Redesigning a minibinder against a Leptospira PF14213 domain protein

The target is a PF14213 domain protein from Leptospira: MVIPTIPIKELVPSLYCVDAEDGQKLFLLISKSFRDEKNAVTLSFEGIELITSAFLNTAIGQLYRDFSEETIKTSLKVEGMSQEDLGLLKRVVDTAKIYYKDPDRMERSLREVLGE

The starting minibinder is: GRARRILRRILRFLRRKLRELREAVEEGNEREARRIFVEMMRELEKARRILRELDEEDAEDLEAFLQLIMNLITYQYLRWIREARARR

Modelled complex:
Amino acid sequence: MVIPTIPIKELVPSLYCVDAEDGQKLFLLISKSFRDEKNAVTLSFEGIELITSAFLNTAIGQLYRDFSEETIKTSLKVEGMSQEDLGLLKRVVDTAKIYYKDPDRMERSLREVLGE
Amino acid sequence: GRARRILRRILRFLRRKLRELREAVEEGNEREARRIFVEMMRELEKARRILRELDEEDAEDLEAFLQLIMNLITYQYLRWIREARARR
Repeated sequence: MVIPTIPIKELVPSLYCVDAEDGQKLFLLISKSFRDEKNAVTLSFEGIELITSAFLNTAIGQLYRDFSEETIKTSLKVEGMSQEDLGLLKRVVDTAKIYYKDPDRMERSLREVLGE
Repeated sequence: GRARRILRRILRFLRRKLRELREAVEEGNEREARRIFVEMMRELEKARRILRELDEEDAEDLEAFLQLIMNLITYQYLRWIREARARR
């Protein structure tokens, strides 16, 4: 079995993974692979010039809404990221796990931080 | 310090914009909601990068805190949009 690789540069031709709409496209592709094909998938960020938290939250963080940590850990691989990008991703994943355990509590926490 | 001033300014901006974002979503105006969200993320990313490059004791912790806020806002926005669409 060959684990499919999604070359992110083909999904985001600008090479700038910066907006949520591109992140949403990737999220849907990963979700389809997990649900319909029951397959692992590798994301290749080779050649990408810039990655933002907004993109990563939408593309990867959102998976924790719909899939277990075990499924994501065993089914999703990432390559071609710098150490800086891996650091952003780690924080995205950590926040997603907390957020989706109790979104109402997180909404209240956000309001308190912003002074509402 | 410079880092704390940056954080205070961005938090004031976010408080106002998050309110506007919620209102746009509640009104069903997804195009306006997206515009506001994109503006928020651009300003947050700019601030995060400035904090990352500052050579101040607190800058690293404040950068991490700012990313936490960015992440929470993103997940909250996605939830609001999803819920609003489900009601239509």

All structures and binding outcomes here are computer predictions, not measurements.

Problem: Does E63R/F65L/R79K, in the binder's third helix, leave predicted affinity intact?

Solution: No, it drops sharply, and the starting design remains the reference. Binder Phe65 rested against target Val113, a hydrophobic contact the smaller leucine loses. Arg63 finds no steady partner where glutamate grazed target Arg91. Lys79 keeps the arginine's contacts with target Pro103 and Asp104.

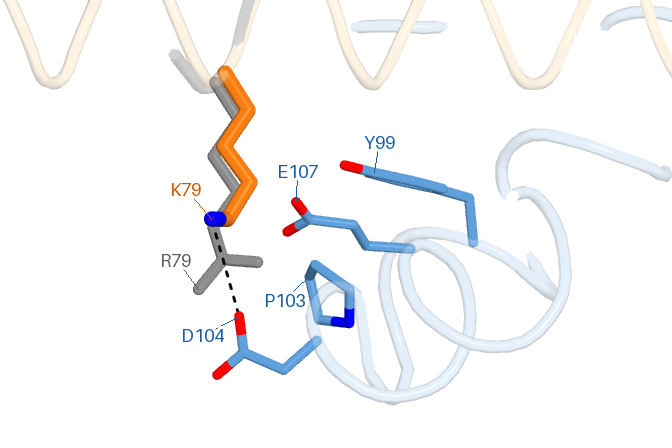
R79K near target Pro103 and Asp104, with the old side chain gray, the new one orange and target residues blue. Dashes in these pictures mark polar contacts in a single prediction; the text goes by what most predictions agree on, which may be fewer bonds.

Problem: Could R15A/I69M/L78E, in the first and third helices, weaken the interaction?

Solution: Yes, it likely weakens it greatly, so the reference stays. Binder Ala15 loses the arginine's contact with target Glu116, while Met69 additionally reaches target Leu114. Leu78 lay against target Thr58 and Gln62, but glutamate only hydrogen-bonds to Thr58, perhaps a poor trade for nonpolar packing.

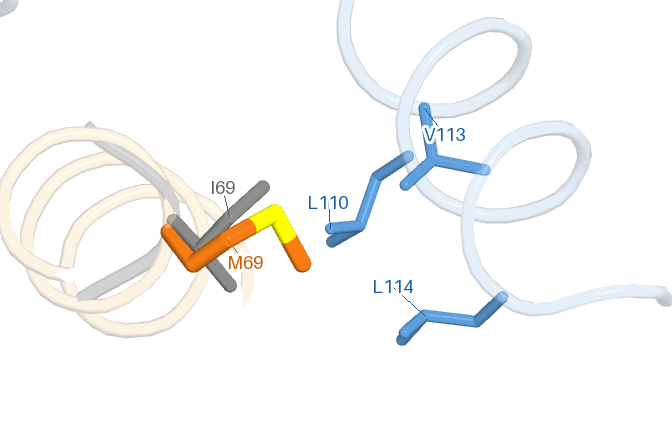
I69M beside target Leu110, Val113 and Leu114.

Problem: Does R19I/R52A/I69L, one replacement per helix, make the association less stable?

Solution: Yes, it is predicted to be much less stable, and the reference holds. Binder Ala52 gives up a salt bridge to target Glu84, and Ile19 loses a faint contact with target Glu116. Leu69 merely brushes target Leu110 and Val113, where isoleucine fitted closely, suggesting that shape matters alongside hydrophobicity.

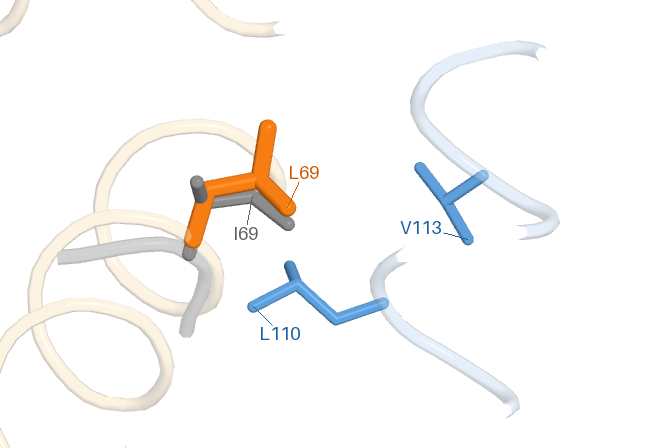
I69L beside target Leu110 and Val113.

Problem: What is the binding outcome of R49I/I73L/R82Y, in the second and third helices?

Solution: Predicted binding is severely impaired, and the reference stands. Binder Ile49 loses a marginal contact with target Leu50, while Leu73 and Tyr82 still meet target Leu110 and Arg65, respectively. Elsewhere, binder Leu18 and Met41 slip off the target, but no single cause emerges.

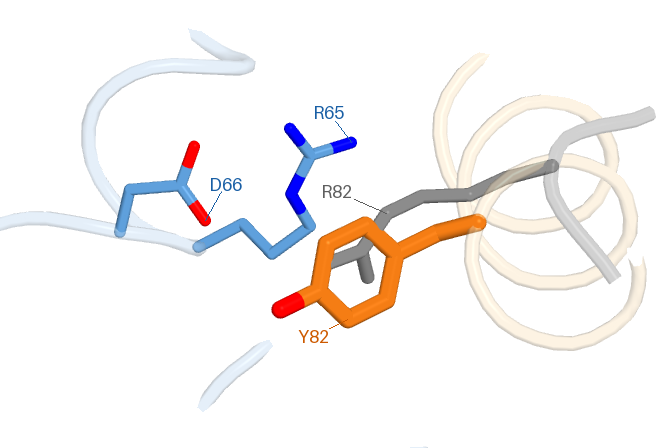
R82Y near target Arg65 and Asp66.

Problem: Is it true that L14I/E45N/I69V, spread over all three helices, would leave binding unaffected?

Solution: No, computed binding falls steeply, and the set is discarded. Binder Ile14 settles more firmly against target Leu114, but Asn45 loses the glutamate's contact with target Thr52. The shorter Val69 lets go of target Val113 and hardly reaches Leu110, possibly leaving that hydrophobic patch underfilled.

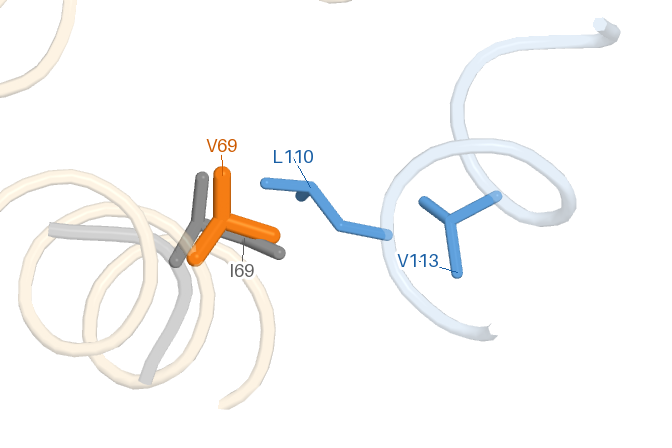
I69V near target Leu110 and Val113.

Problem: Does R82E, late in the third helix, leave predicted affinity intact?

Solution: No, it drops, and the reference stays. Binder Arg82 sat against the like-charged target Arg65, and glutamate forms a salt bridge there instead. That looks attractive, but binder Gln67 loses hydrogen bonds to target Leu88 and Arg91, and Leu72 leaves target Met106. Distant losses may outweigh the local gain.

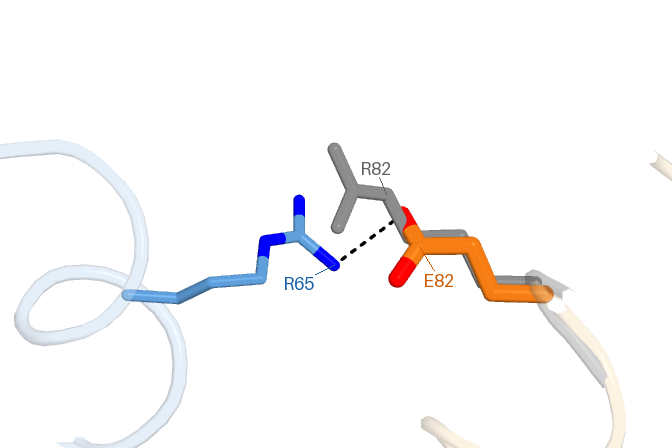
R82E beside target Arg65.

Problem: Could Q76T, in the third helix, weaken the interaction?

Solution: Unlikely; it should strengthen it, and this design becomes the reference. Binder Thr76 keeps the glutamine's hydrogen bond to target Tyr99 and its contact with Glu107. Nearby, binder Arg79 adds a salt bridge to Glu107 and Leu72 reaches target Leu110. The shorter side chain may let its neighbours settle in this setting.

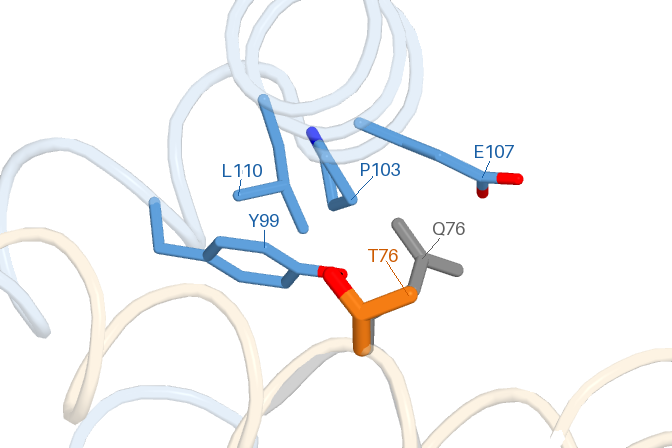
Q76T among target Tyr99, Pro103, Glu107 and Leu110.

Problem: Does L11F/M70T/N71L, in the first and third helices, make the association less stable?

Solution: Yes, modelled stability falls substantially, so the Q76T design remains the reference. Binder Asn71 hydrogen-bonded to target Asn57, Thr95 and the Arg91 backbone. Leucine fills the site without making those bonds, a plausible cause. Phe11 gains packing against target Val113 and Leu114, while Thr70, like methionine, only skims target Ser53 and Asn57.

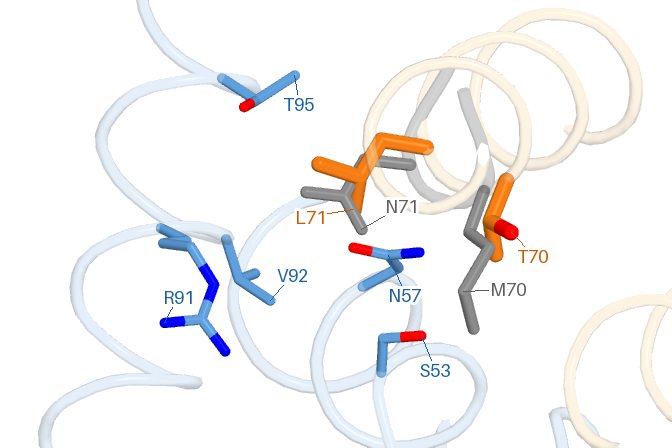
N71L/M70T near target Ser53, Asn57, Arg91 and Thr95.

Problem: How would you characterise binding after R79F, in the third helix?

Solution: It is predicted to be strongly impaired, and the reference holds. Phenylalanine still touches target Pro103 but cannot replace binder Arg79's salt bridges to target Asp104 and Glu107. This acidic patch appears to want a positive charge.

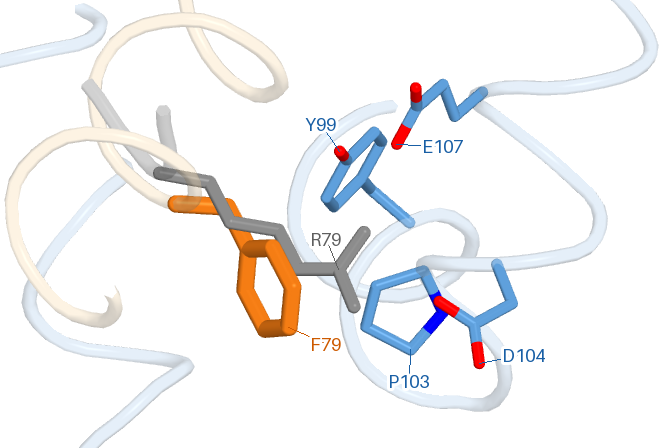
R79F near target Pro103, Asp104 and Glu107.

Problem: Is it true that L18F/Q67S/I73V, in the first and third helices, would leave binding unaffected?

Solution: No, predicted binding rises, and all three replacements enter the reference. Binder Phe18 keeps the leucine's contacts with target Leu110 and Leu114 and extends to Arg111. Ser67 leaves target Leu88 but keeps the hydrogen bond to Arg91, and Val73 still meets Leu110. The larger ring may help, though no replacement can be credited alone.

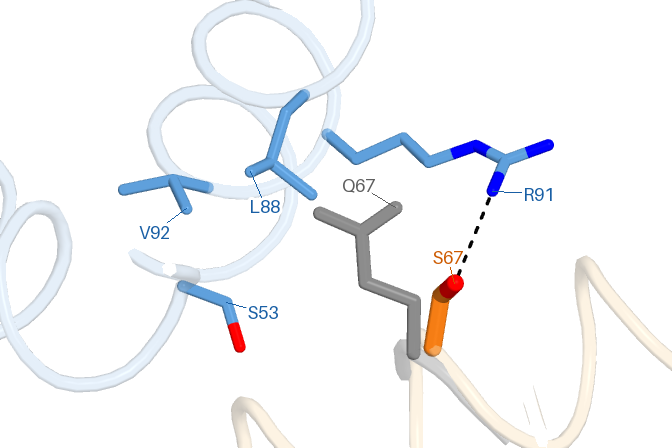
Q67S near target Ser53, Leu88 and Arg91.

Problem: Does F37H, in the second helix, leave predicted affinity intact?

Solution: No, it actually increases, and His37 joins the reference. Binder Phe37 only grazed target Ala20, and histidine lightly touches both Ala20 and Ala54. A more polar ring might suit this edge position, but such faint contacts do not explain the gain.

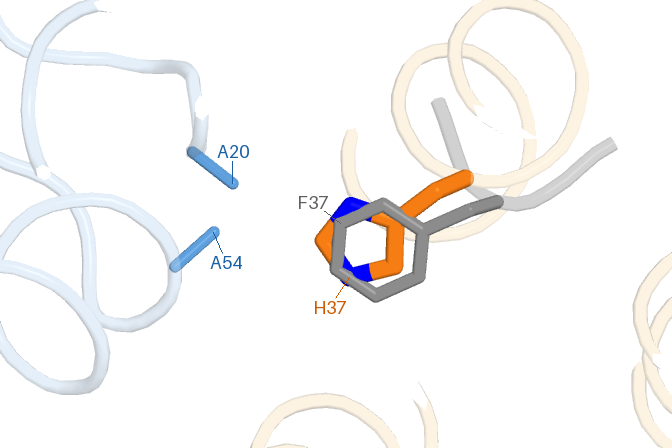
F37H near target Ala20 and Ala54.

Problem: Could M70F/N71D/L78F, all in the third helix, weaken the interaction?

Solution: Yes, it likely weakens it severely, and the reference stays. No reliable bound arrangement emerges, so the new contacts are unknown. Aspartate lacks binder Asn71's side-chain hydrogen-bond donor, and the rings might crowd target Ser53 and Asn57 from position 70, or Thr58 and Gln62 from position 78.

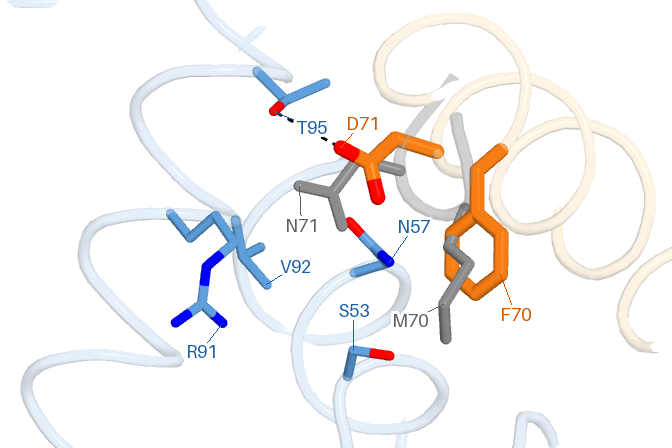
N71D/M70F with target Ser53, Asn57, Arg91 and Thr95.

Problem: Does S67P/Y75W/R79E, along the third helix, make the association less stable?

Solution: Yes, it is expected to be far less stable, so the reference stands. Again the complex cannot be placed reliably. Proline could distort the helix and removes binder Ser67's hydroxyl. Tryptophan may not fit where Tyr75 hydrogen-bonded to target Asn57 and the Val92 backbone, and Glu79 could repel target Asp104 and Glu107.

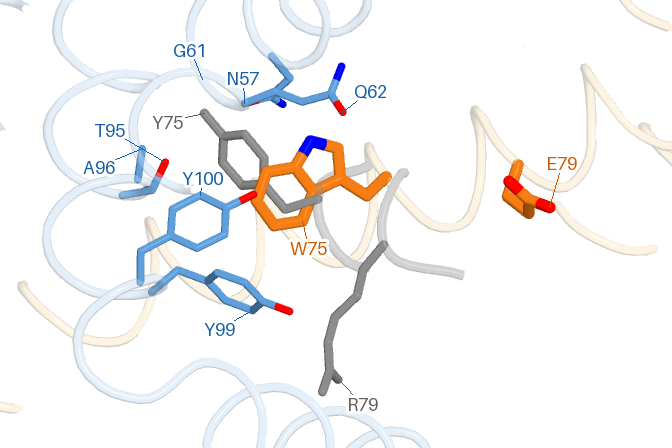
Y75W/R79E with target Asn57, Gly61, Thr95, Tyr99 and Tyr100.

Problem: What is the binding outcome of M70W, in the third helix?

Solution: Computed binding is greatly impaired, and the replacement is dropped. Where methionine made only light contact, binder Trp70 hydrogen-bonds to target Ser53. However, binder Leu14, Asn71 and Leu78 lose contact with target Leu114, Val92 and Gln62, respectively. The bulky ring may nudge the binder out of position.

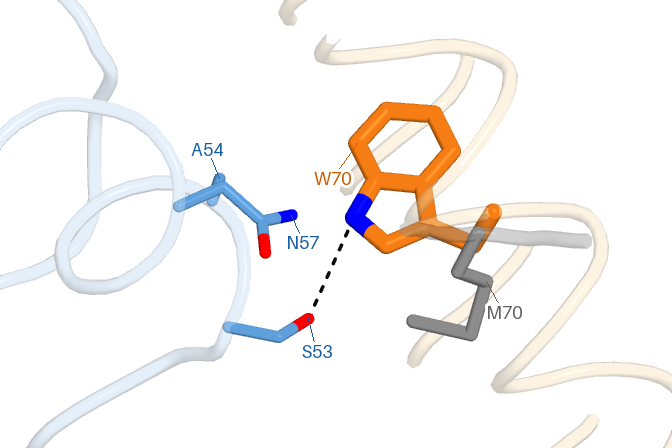
M70W near target Ser53, Ala54 and Asn57.

Problem: Is it true that R34K, in the second helix, would leave binding unaffected?

Solution: Yes, predicted binding is essentially unaffected, and the reference keeps arginine. Binder Arg34 forms a salt bridge with target Asp19 and leans on Glu21, whereas lysine bridges to Glu21. Either positive side chain seems to serve.

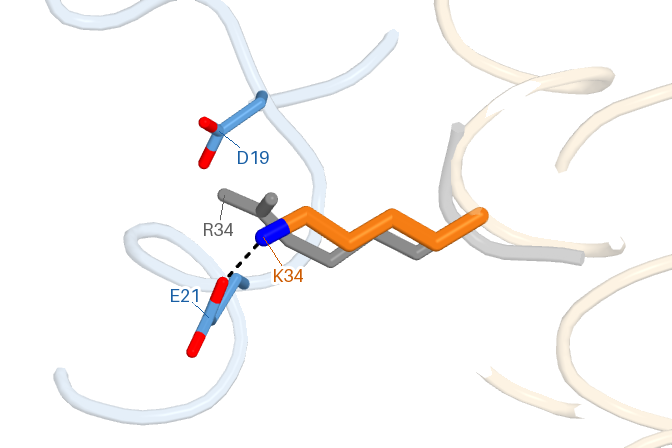
R34K beside target Asp19 and Glu21.

Problem: Does T76Q, restoring the third helix's original glutamine, leave predicted affinity intact?

Solution: Yes, it is about the same, and the reference keeps threonine. Binder Gln76 retains the hydrogen bond to target Tyr99, adds one to Glu107 and reaches Leu110, while binder Arg79 and Trp80 lose their links to Glu107. These changes may cancel, so threonine's earlier advantage seems to depend on the surrounding design.

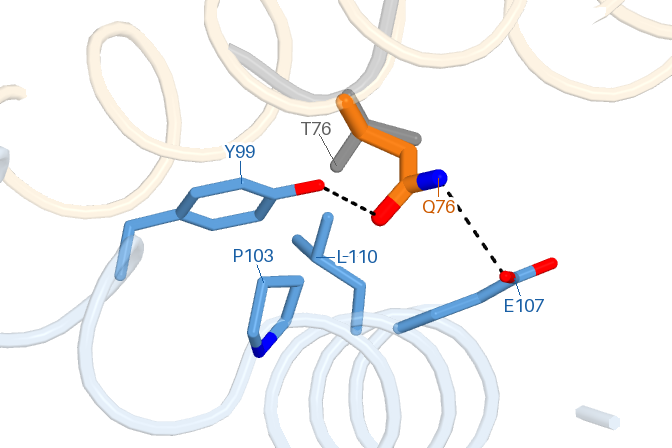
T76Q among target Tyr99, Pro103, Glu107 and Leu110.

The best design carries L18F/F37H/Q67S/I73V/Q76T and is predicted to bind far better than the start, with a confidently modelled interface.

Its sequence is: GRARRILRRILRFLRRKFRELREAVEEGNEREARRIHVEMMRELEKARRILRELDEEDAEDLEAFLSLIMNLVTYTYLRWIREARARR

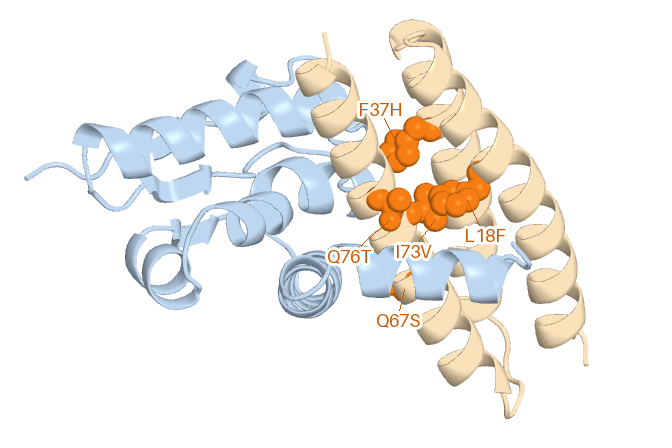
The final complex, with the target pale blue, the binder pale orange and side chains differing from the start as orange spheres.

For this target, the predictions favor an interface carried by the binder's third helix. Asn71 and Tyr75 supply hydrogen bonds around target Asn57, Val92 and Thr95, with the tyrosine ring against Tyr99 and Tyr100. Binder positions 67 and 76 suit polar side chains that bond to target Arg91 and Tyr99. Hydrophobic binder residues Leu14, Phe18, Ile69, Leu72 and Val73 cover the patch around target Leu110 and Leu114. Arg79 supplies positive charge for target Asp104 and Glu107, and position 34 accepts arginine or lysine. Histidine is preferred to phenylalanine at 37.

The predictions disfavor tryptophan at binder position 70, phenylalanine at 79 and glutamate at 82, each tested alone. Replacing Ile69, Asn71, Tyr75 or Leu78 also looks risky, although those changes only appeared in combinations.